The starting design is a 74-residue minibinder that lays two helices against its target, an Hpt domain protein from Bythopirellula.

Starting design: NPIINRMIRDAAADFEREVLAVMAEMREVRQLLRETGEARFRDRALDLEDEQHRLIQSYYARVAELFELRARLQ

Target: MKSTYEASSVKQQHRTDMPDYDLNAALERLGGSRELLRDMIGFYLEDYTILLDRIEDAAEAGDPISLARSAHSLKGLASNFDATEVIEASDATTLAARKSVGLMPEKEIAALSHAASELAEHLQAELDDGEISE

This is the structural model for those sequences.
């Protein structure tokens, strides 16, 4: 359980921060398999930090091709859940990286990192609540 | 249409088998990379990421076809 999620208050905070992802649509695309949905969430939780680390490394190295590739990969993972904020931030980062002339898109990278981390918190909470464990 | 629904479930089962195998090797390769720092494990992990991407895209393309067919048969 993440420190920002007190058991007594999670439901109220969730309503005021309506999620920008859609696990029901994801479940339907996965043939109704809740077990497979859990696995796909697990893949996101394992990979998003790795992809963010590669994005930061590409930015430090001044490598917009690697930056755009890693942002695109993160978009692919987030698309499994229709996670709009991550998708949009990934697209913005990819576009800015391809138009970069010597300067890396720090603002777009920061927005993507924030959105990806927020999605991870929400997806971890979905696993913890057991709503998809069946 | 029960035939289309079964096709979706069958495709999902095949996808599950394939994607879980890729992820299992990716976890192993990433652990070896952490333990050894060797480039061959980094390179293999990147190849597995590409394979995962191809499997996911292929599966969703198949599901989109089946969803469209199901809708047309209703």
């Amino acid at each position: 359980m993440k420190s920002t999620y007190e058991a007594s208050s999670v439901k109220q905070q969730h309503r005021t921060d309506m999620p920008d992802y859609d696990l029901n649509a994801a479940l339907e695309r996965l043939g109704g398999s809740r077990e497979l949905l859990r696995d796909m969430i697990g893949f996101y939780l394992e990979d998003y930090t790795i992809l963010l680390d590669r994005i930061e490394d590409a930015a430090e190295a001044g490598d917009p091709i690697s930056l755009a590739r890693s942002a695109h990969s993160l978009k692919g993972l987030a698309s499994n859940f229709d996670a709009t904020e991550v998708i949009e931030a990934s697209d913005a980062t990819t576009l800015a990286a391809r138009k970069s002339v010597g300067l890396m898109p720090e603002k777009e990278i920061a927005a993507l990192s924030h959105a990806a981390s927020e999605l991870a918190e929400h997806l971890q909470a979905e696993l913890d609540d057991g709503e998809i464990s069946e | 249409n029960p035939i289309i629904n079964r096709m979706i479930r069958d495709a999902a089962a095949d996808f599950e088998r394939e994607v879980l195998a890729v992820m299992a090797e990716m976890r192993e390769v990433r652990q070896l990379l952490r333990e050894t720092g060797e480039a061959r494990f980094r390179d293999r992990a990147l190849d597995l990421e590409d394979e995962q991407h191809r499997l996911i895209q292929s599966y969703y393309a198949r599901v989109a076809e089946l969803f469209e067919l199901r809708a047309r048969l209703q």

The binder's first helix runs across a hydrophobic patch at target Leu36, Met40 and Phe43, bordered by the target's acidic Glu35, Asp39, Glu46 and Asp47. The second helix reaches from target Arg54 and Arg69 to target Glu28 and Arg29. All structures and effects on binding described here are computed, not measured in a laboratory. Each round mutates the template, meaning the best design so far.

Binder Leu20 rests against target Asp39 and Phe43, and binder Val63 against target Arg29. What happens with Leu20Lys and Val63Asp?

The pair ranks far worse and is dropped. No reliable pose emerges, so the reason is uncertain, but placing charges at two hydrophobic contacts may cost more in lost hydration than new pairing repays.

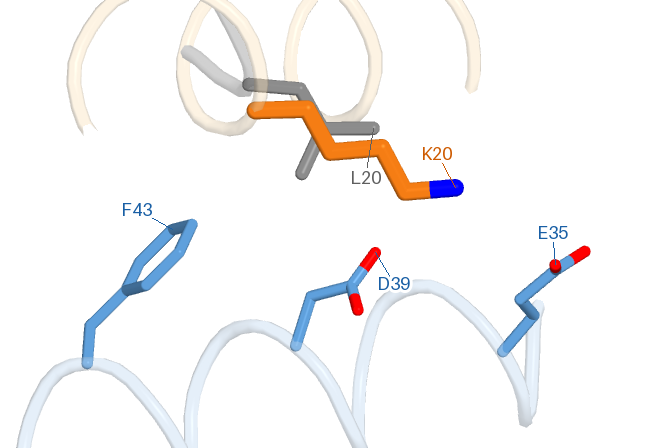
Leu20Lys is overlaid on the earlier pose, with the old side chain gray, the new one orange, and target Glu35, Asp39 and Phe43 blue. Here and below, any dashes link polar atoms that lie close in one sampled model; the text counts only contacts that most of the models share.

How do Val19Ile and Tyr60Asn fare, given that the valine touches target Phe43, while the tyrosine lies against target Arg29 and hydrogen-bonds to target Asn80?

They are predicted to improve binding, and both enter the template. Binder Ile19 reaches target Met40 as well as Phe43, whereas binder Asn60 only grazes target Arg29 and Ser79. Isoleucine's extra carbon may fill the hydrophobic patch better, though neither mutation is tested alone.

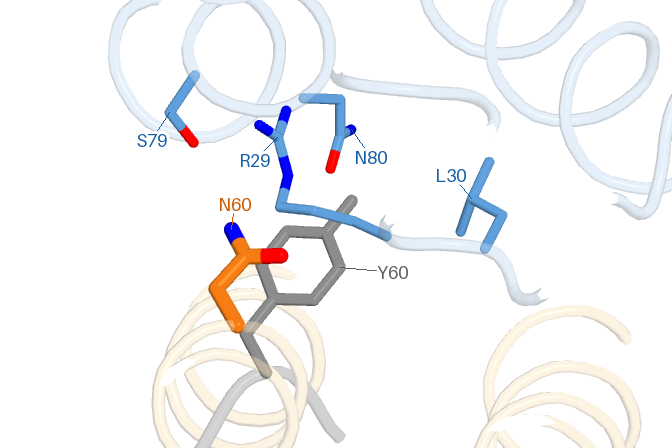
Tyr60Asn is shown with target Arg29, Leu30, Ser79 and Asn80.

Binder Leu46 lightly brushes target Arg54 and Arg69, and binder Phe67 lies on target Glu28 and Arg29. What follows from Leu46Asp and Phe67Asp?

The calculation strongly disfavors them, and the template stays. The binder cannot be placed with confidence. Despite the nearby arginines, aspartate may be too short, and too poor a helix former, to replace these side chains.

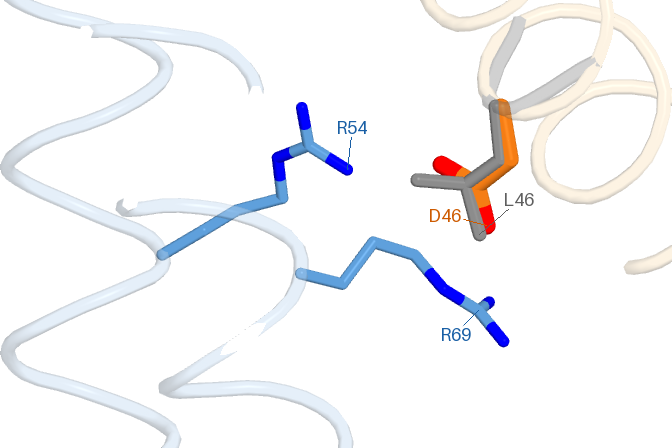
Leu46Asp is overlaid on the earlier pose beside target Arg54 and Arg69.

What about Asp14Thr and Glu16Arg? The aspartate has no lasting contact with the target, and the glutamate touches target Leu36, close to target Glu35 and Asp39.

This variant ranks better and becomes the template. Binder Arg16 keeps the leucine contact and forms salt bridges with both acids. Turning repulsion into attraction is the likely benefit, since binder Thr14 still has no steady partner, but the two are not separated. Elsewhere, binder Gln52 gains a hydrogen bond to target Asp47, and binder Ile19 loses target Met40.

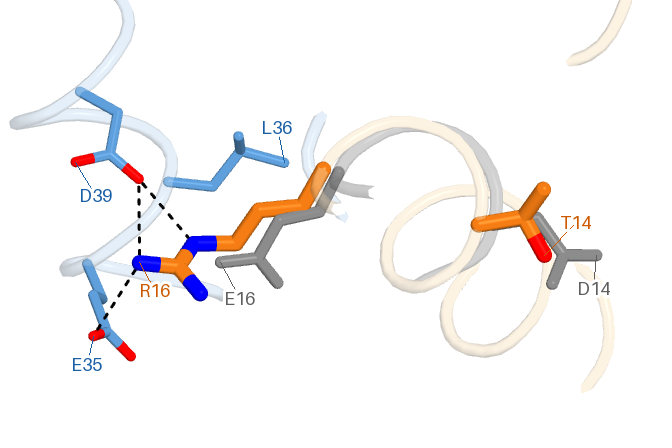
Glu16Arg and Asp14Thr are shown with target Glu35, Leu36 and Asp39.

Binder Ala12 sits just within reach of target Leu30, Gly31 and Leu36, as binder Leu46 does of target Arg54. What do Ala12Gly and Leu46Phe do?

They are predicted to impair binding severely and are discarded. With no dependable pose, contacts cannot explain this. One possibility is that glycine's flexibility loosens the first helix.

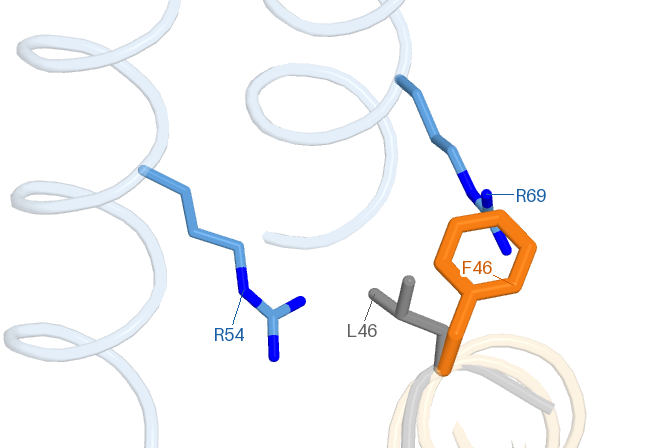
Leu46Phe is overlaid on the earlier pose near target Arg54 and Arg69.

Binder Arg30, Glu49 and Asp50 form salt bridges with target Asp47, Arg54 and Arg69, respectively. Where do Arg30Val, Glu49Asp and Asp50Ser leave the design?

It ranks far worse, so the template is unchanged. The binder shifts: its Val30 hardly reaches target Arg54, its Asp49 lies against target Arg69, and its Ser50 hydrogen-bonds to that same arginine. The shorter side chains probably cannot span the gaps that the salt bridges crossed.

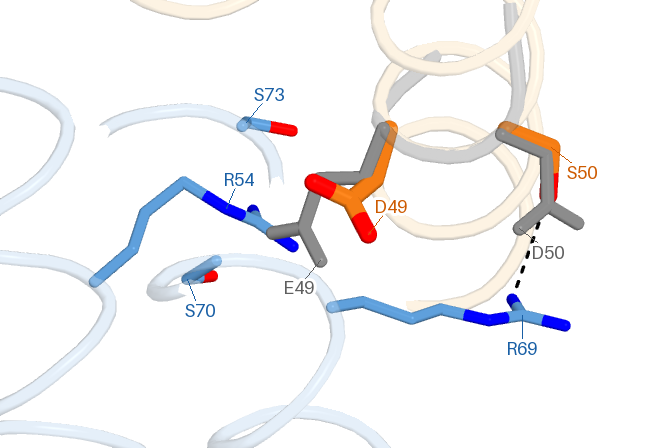
Glu49Asp and Asp50Ser appear with target Arg54, Arg69, Ser70 and Ser73, the old binder overlaid on the new pose.

What is the effect of Arg16Thr and Ile56Tyr, where the arginine pairs with target Glu35 and Asp39 and the isoleucine rests on target Met40?

Binding is predicted to diminish sharply, and neither is kept. No trustworthy pose results. Threonine gives up the charge pairing and tyrosine may be too bulky for its site, so either could contribute.

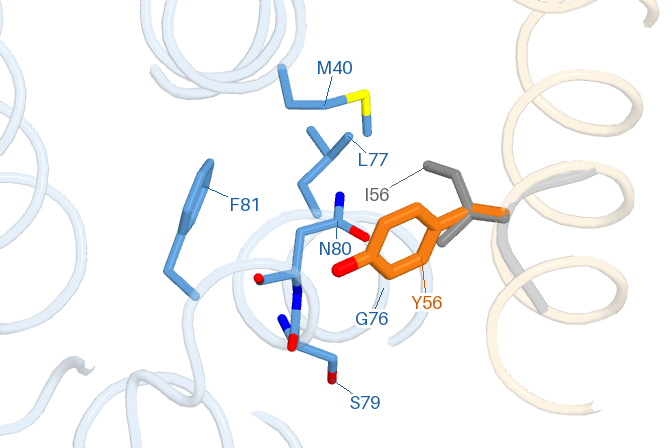
Ile56Tyr is overlaid on the earlier pose among target Met40, Gly76, Leu77 and Asn80.

Binder Arg16 bridges to target Glu35 and Asp39, while binder Arg30 bridges to target Asp47 and touches target Ile50. How are Arg16Asn and Arg30Tyr received?

They are heavily disfavored by the calculation, which leaves the template in place. The pose is uncertain, but removing two positive charges plausibly weakens the first helix's attraction to an acidic surface.

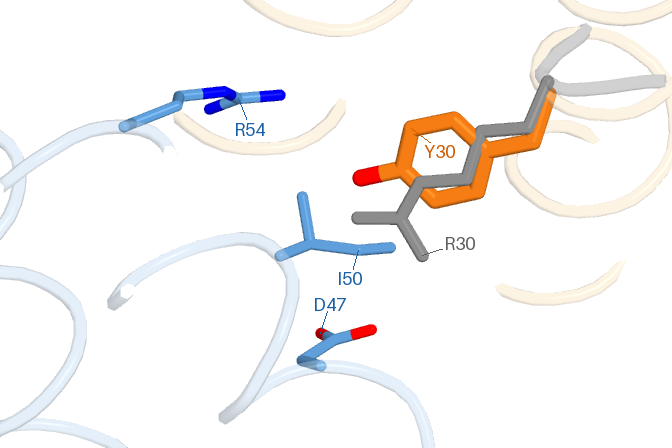
Arg30Tyr is overlaid on the earlier pose beside target Asp47, Ile50 and Arg54.

The next round combines Phe15Ile, Arg30Glu and Arg70Phe. Binder Phe15 contacts target Leu36 and Met40, and the arginines pair with target Asp47 and Glu28, respectively. What results?

The combination ranks far worse and is set aside, with no convincing pose. A glutamate facing target Asp47 would be expected to repel it, though the lost ring or the other lost salt bridge could matter as much.

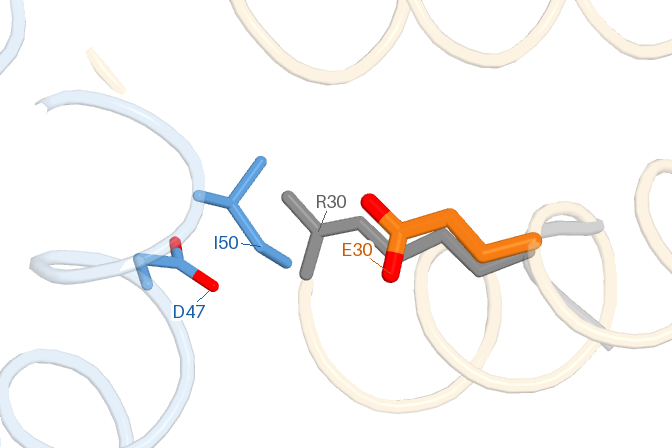
Arg30Glu is overlaid on the earlier pose next to target Asp47 and Ile50.

Binder Met23 lies on target Phe43, while binder Leu46 and Asn60 only skim target Arg54 and Asn80, respectively. What comes of Met23Arg, Leu46Phe and Asn60Tyr?

Together they are predicted to boost binding, and all three join the template. Binder Arg23 still lies on target Phe43 and adds salt bridges to target Glu46 and Asp47. Binder Phe46 settles against target Arg54, Ser66 and Arg69, and the restored Tyr60 meets target Arg29 and Leu30 and hydrogen-bonds to target Asn80. Arginine seems well suited to position 23, offering a hydrocarbon stem to the ring and a charged tip to the acids, but the credit cannot be divided. The presence of Leu46Phe here casts more suspicion on its earlier partner, Ala12Gly.

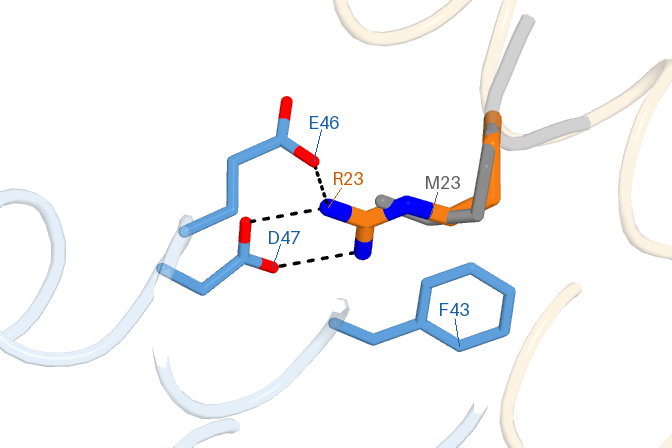
Met23Arg is shown with target Phe43, Glu46 and Asp47.

What if Arg23Gly and Tyr60Glu replace the side chains that engage target Phe43, Glu46 and Asp47 at one site and target Arg29, Leu30 and Asn80 at the other?

The pair is predicted to impair binding greatly and is not adopted. In a shifted pose, binder Glu60 bridges to target Arg29, but binder Gly23 makes no lasting contact. The new bridge apparently cannot offset the lost packing and charge pairs, and glycine may also weaken the helix.

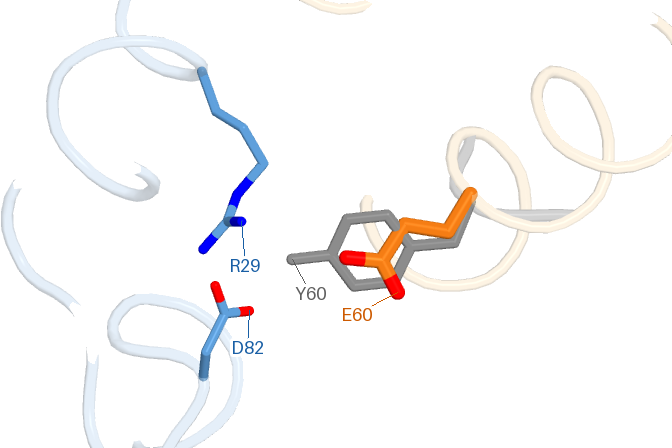
Tyr60Glu appears with target Arg29 and Asp82, the old binder overlaid on the new pose.

Binder Ile19 touches target Phe43, binder Tyr60 hydrogen-bonds to target Asn80, and binder Phe67 covers target Glu28 and Gly31. How do Ile19Leu, Tyr60Phe and Phe67Leu compare?

They rank about level with the template, which is retained. Binder Leu19 keeps target Phe43, binder Phe60 lies on target Arg29 and Leu30 without the hydrogen bond, and binder Leu67 just brushes target Glu28. The tyrosine hydroxyl appears dispensable, although renewed contact between binder Phe15 and target Met40 may compensate.

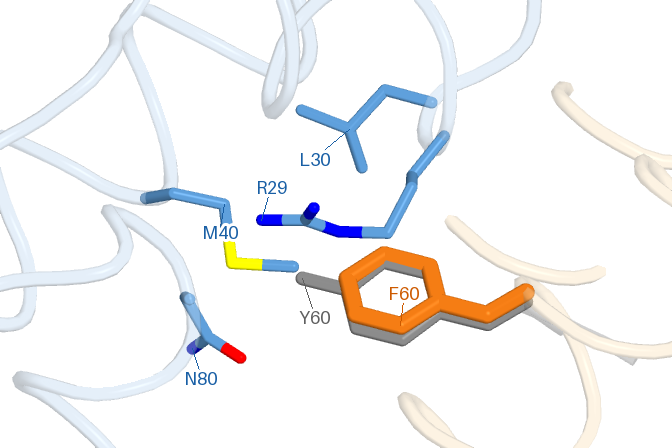
Tyr60Phe is shown with target Arg29, Leu30, Met40 and Asn80.

What about Ile19Leu, Arg27Lys and Val63Phe? The isoleucine rests on target Phe43, the arginine bridges to target Glu46, and the valine touches target Gly31.

Predicted binding is essentially unchanged, and so the template stands. Binder Leu19 again meets target Phe43, binder Lys27 loses the salt bridge, and binder Phe63 spreads over target Leu30, Gly31 and Leu36. Binder Tyr59 loses its hold on those same leucines, so gains and losses may cancel.

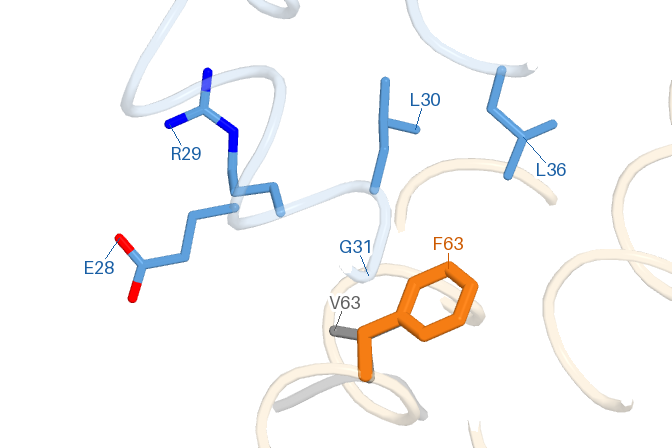
Val63Phe is shown with target Glu28, Arg29, Leu30, Gly31 and Leu36.

Binder Arg23 lies on target Phe43 and pairs with target Glu46 and Asp47, while the binder's own Asp47 scarcely reaches target Arg69. What do Arg23His and Asp47Ser bring?

The calculation has no clear preference, and the template is kept. Binder His23 touches the same residues as the arginine and hydrogen-bonds to target Asp47, while binder Ser47 stays peripheral. This suggests that filling site 23 with a polar partner for the acids can stand in for a full charge.

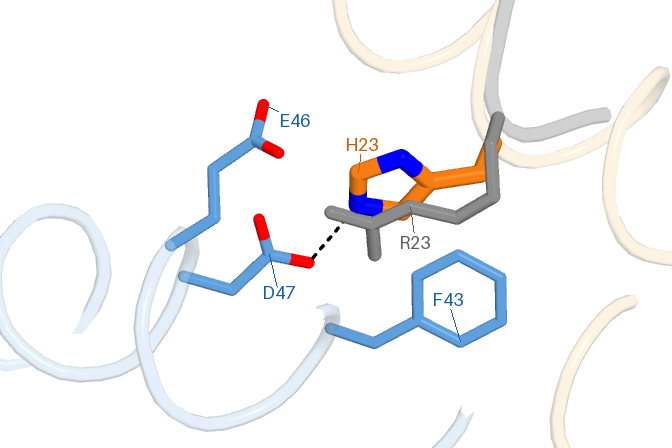
Arg23His is shown with target Phe43, Glu46 and Asp47.

Binder Arg30 meets target Asp47 and Ile50, close to the positive target Arg54, and binder Tyr60 contacts target Arg29, Leu30 and Asn80. How do Arg30Ile and Tyr60Leu fare?

They rank about the same and are not carried forward. Binder Ile30 keeps target Ile50, and binder Leu60 keeps target Arg29 and Leu30. Relief from repulsion by target Arg54 may balance the lost salt bridge.

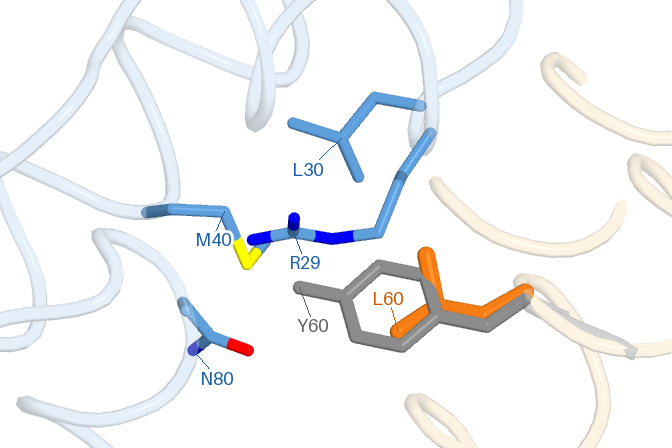
Tyr60Leu is shown with target Arg29, Leu30, Met40 and Asn80.

What follows from Phe46Glu and Tyr60Ile, when the phenylalanine sits against target Arg54, Ser66 and Arg69, and the tyrosine against target Arg29, Leu30 and Asn80?

The pair is neither favored nor disfavored, leaving the template as it is. Binder Glu46 bridges to target Arg54 and Arg69, and binder Ile60 touches target Arg29. Charge pairing seems able to replace aromatic packing at position 46. Glutamate is longer and suits a helix better than the aspartate tried earlier, though that variant also differed elsewhere.

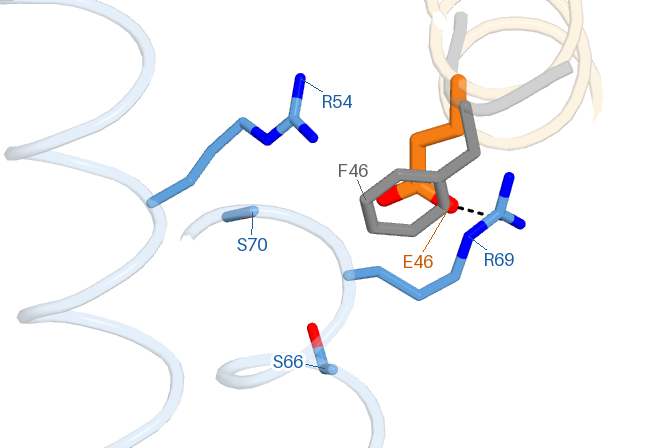
Phe46Glu is shown with target Arg54, Ser66, Arg69 and Ser70.

Binder Arg16 pairs with target Glu35 and Asp39, and binder Val63 rests on target Gly31. What happens with Arg16Thr and Val63Asn?

Little change in binding is predicted, and the template holds. Binder Thr16 only grazes target Leu36, but binder Asn63 hydrogen-bonds to the backbone of target Arg29, and binder Arg42 gains a salt bridge to target Asp63. These may offset the lost bridges. The earlier setback with Arg16Thr may therefore reflect Ile56Tyr, or a template with less support elsewhere.

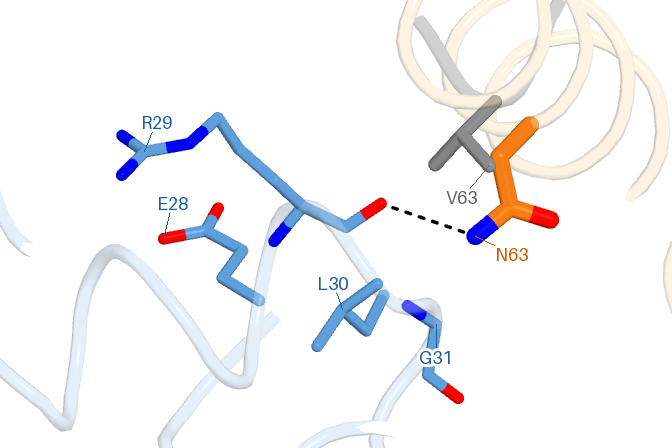
Val63Asn is shown with target Glu28, Arg29, Leu30 and Gly31.

How does the design respond to Tyr60Phe and Phe67Val, where the tyrosine hydrogen-bonds to target Asn80 and the phenylalanine covers target Glu28 and Gly31?

It ranks roughly even with the template and does not replace it. Binder Phe60 stays against target Arg29 and Leu30, binder Val67 has no steady contact, and binder Phe15 regains target Met40. The ring at position 67 probably contributes little in this setting.

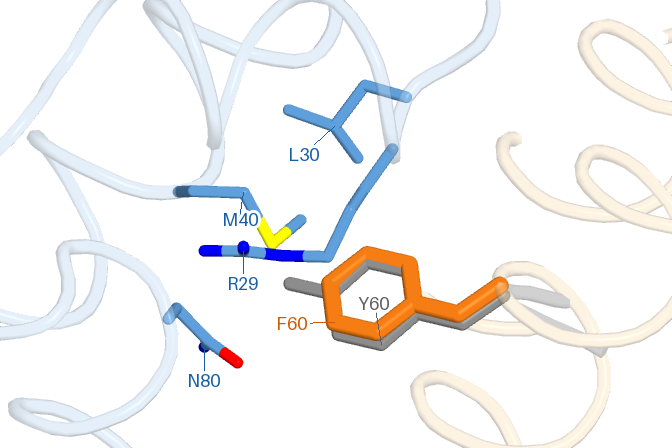
Tyr60Phe is drawn beside target Arg29, Leu30, Met40 and Asn80.

The best design overall is the template from the tenth round, which ranks far better than the start and has a confidently predicted interface. It carries Asp14Thr, Glu16Arg, Val19Ile, Met23Arg and Leu46Phe, with position 60 back at its original tyrosine.

Final design: NPIINRMIRDAAATFRREILAVRAEMREVRQLLRETGEARFRDRAFDLEDEQHRLIQSYYARVAELFELRARLQ

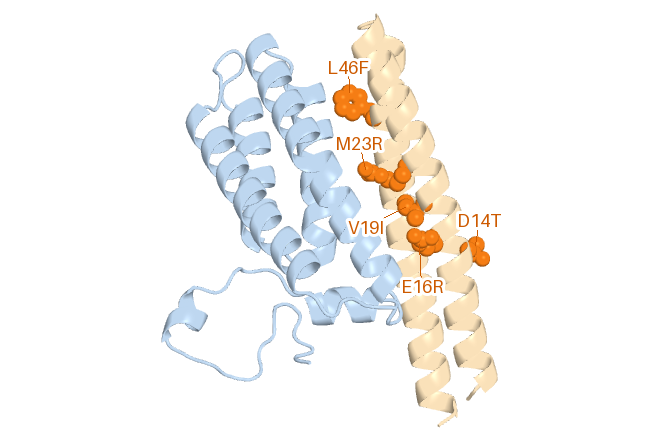
The whole final complex shows the target in pale blue, the binder in pale orange, and side chains that differ from the start as orange spheres.

Against this target, the predictions favor a first helix with a hydrophobic middle and positive charges along it. Binder Phe15, Ile19 and Leu20 cover target Leu36 and Phe43, while arginines at binder positions 16, 23, 27 and 30 meet target Glu35, Asp39, Glu46 and Asp47. Position 23 appears to suit a side chain that both packs and makes polar contacts, such as arginine or histidine. Once all four arginines are present, a suitable replacement for any one is tolerated.

On the second helix, the predictions favor acids at binder positions 49 and 50 facing target Arg54 and Arg69, with phenylalanine or glutamate at 46. Binder Ile56 and Tyr59 cover target Met40, Leu30 and Leu36. Position 60 accepts several aromatic or aliphatic side chains, and positions 63 and 67 allow varied uncharged ones.

The changes to avoid, all inferred from combined mutations, are glycine in the first helix, acids facing the target's acidic stretch, charges at binder positions 20, 63 and 67, a bulky ring at 56, and the loss of several salt-bridging side chains at once.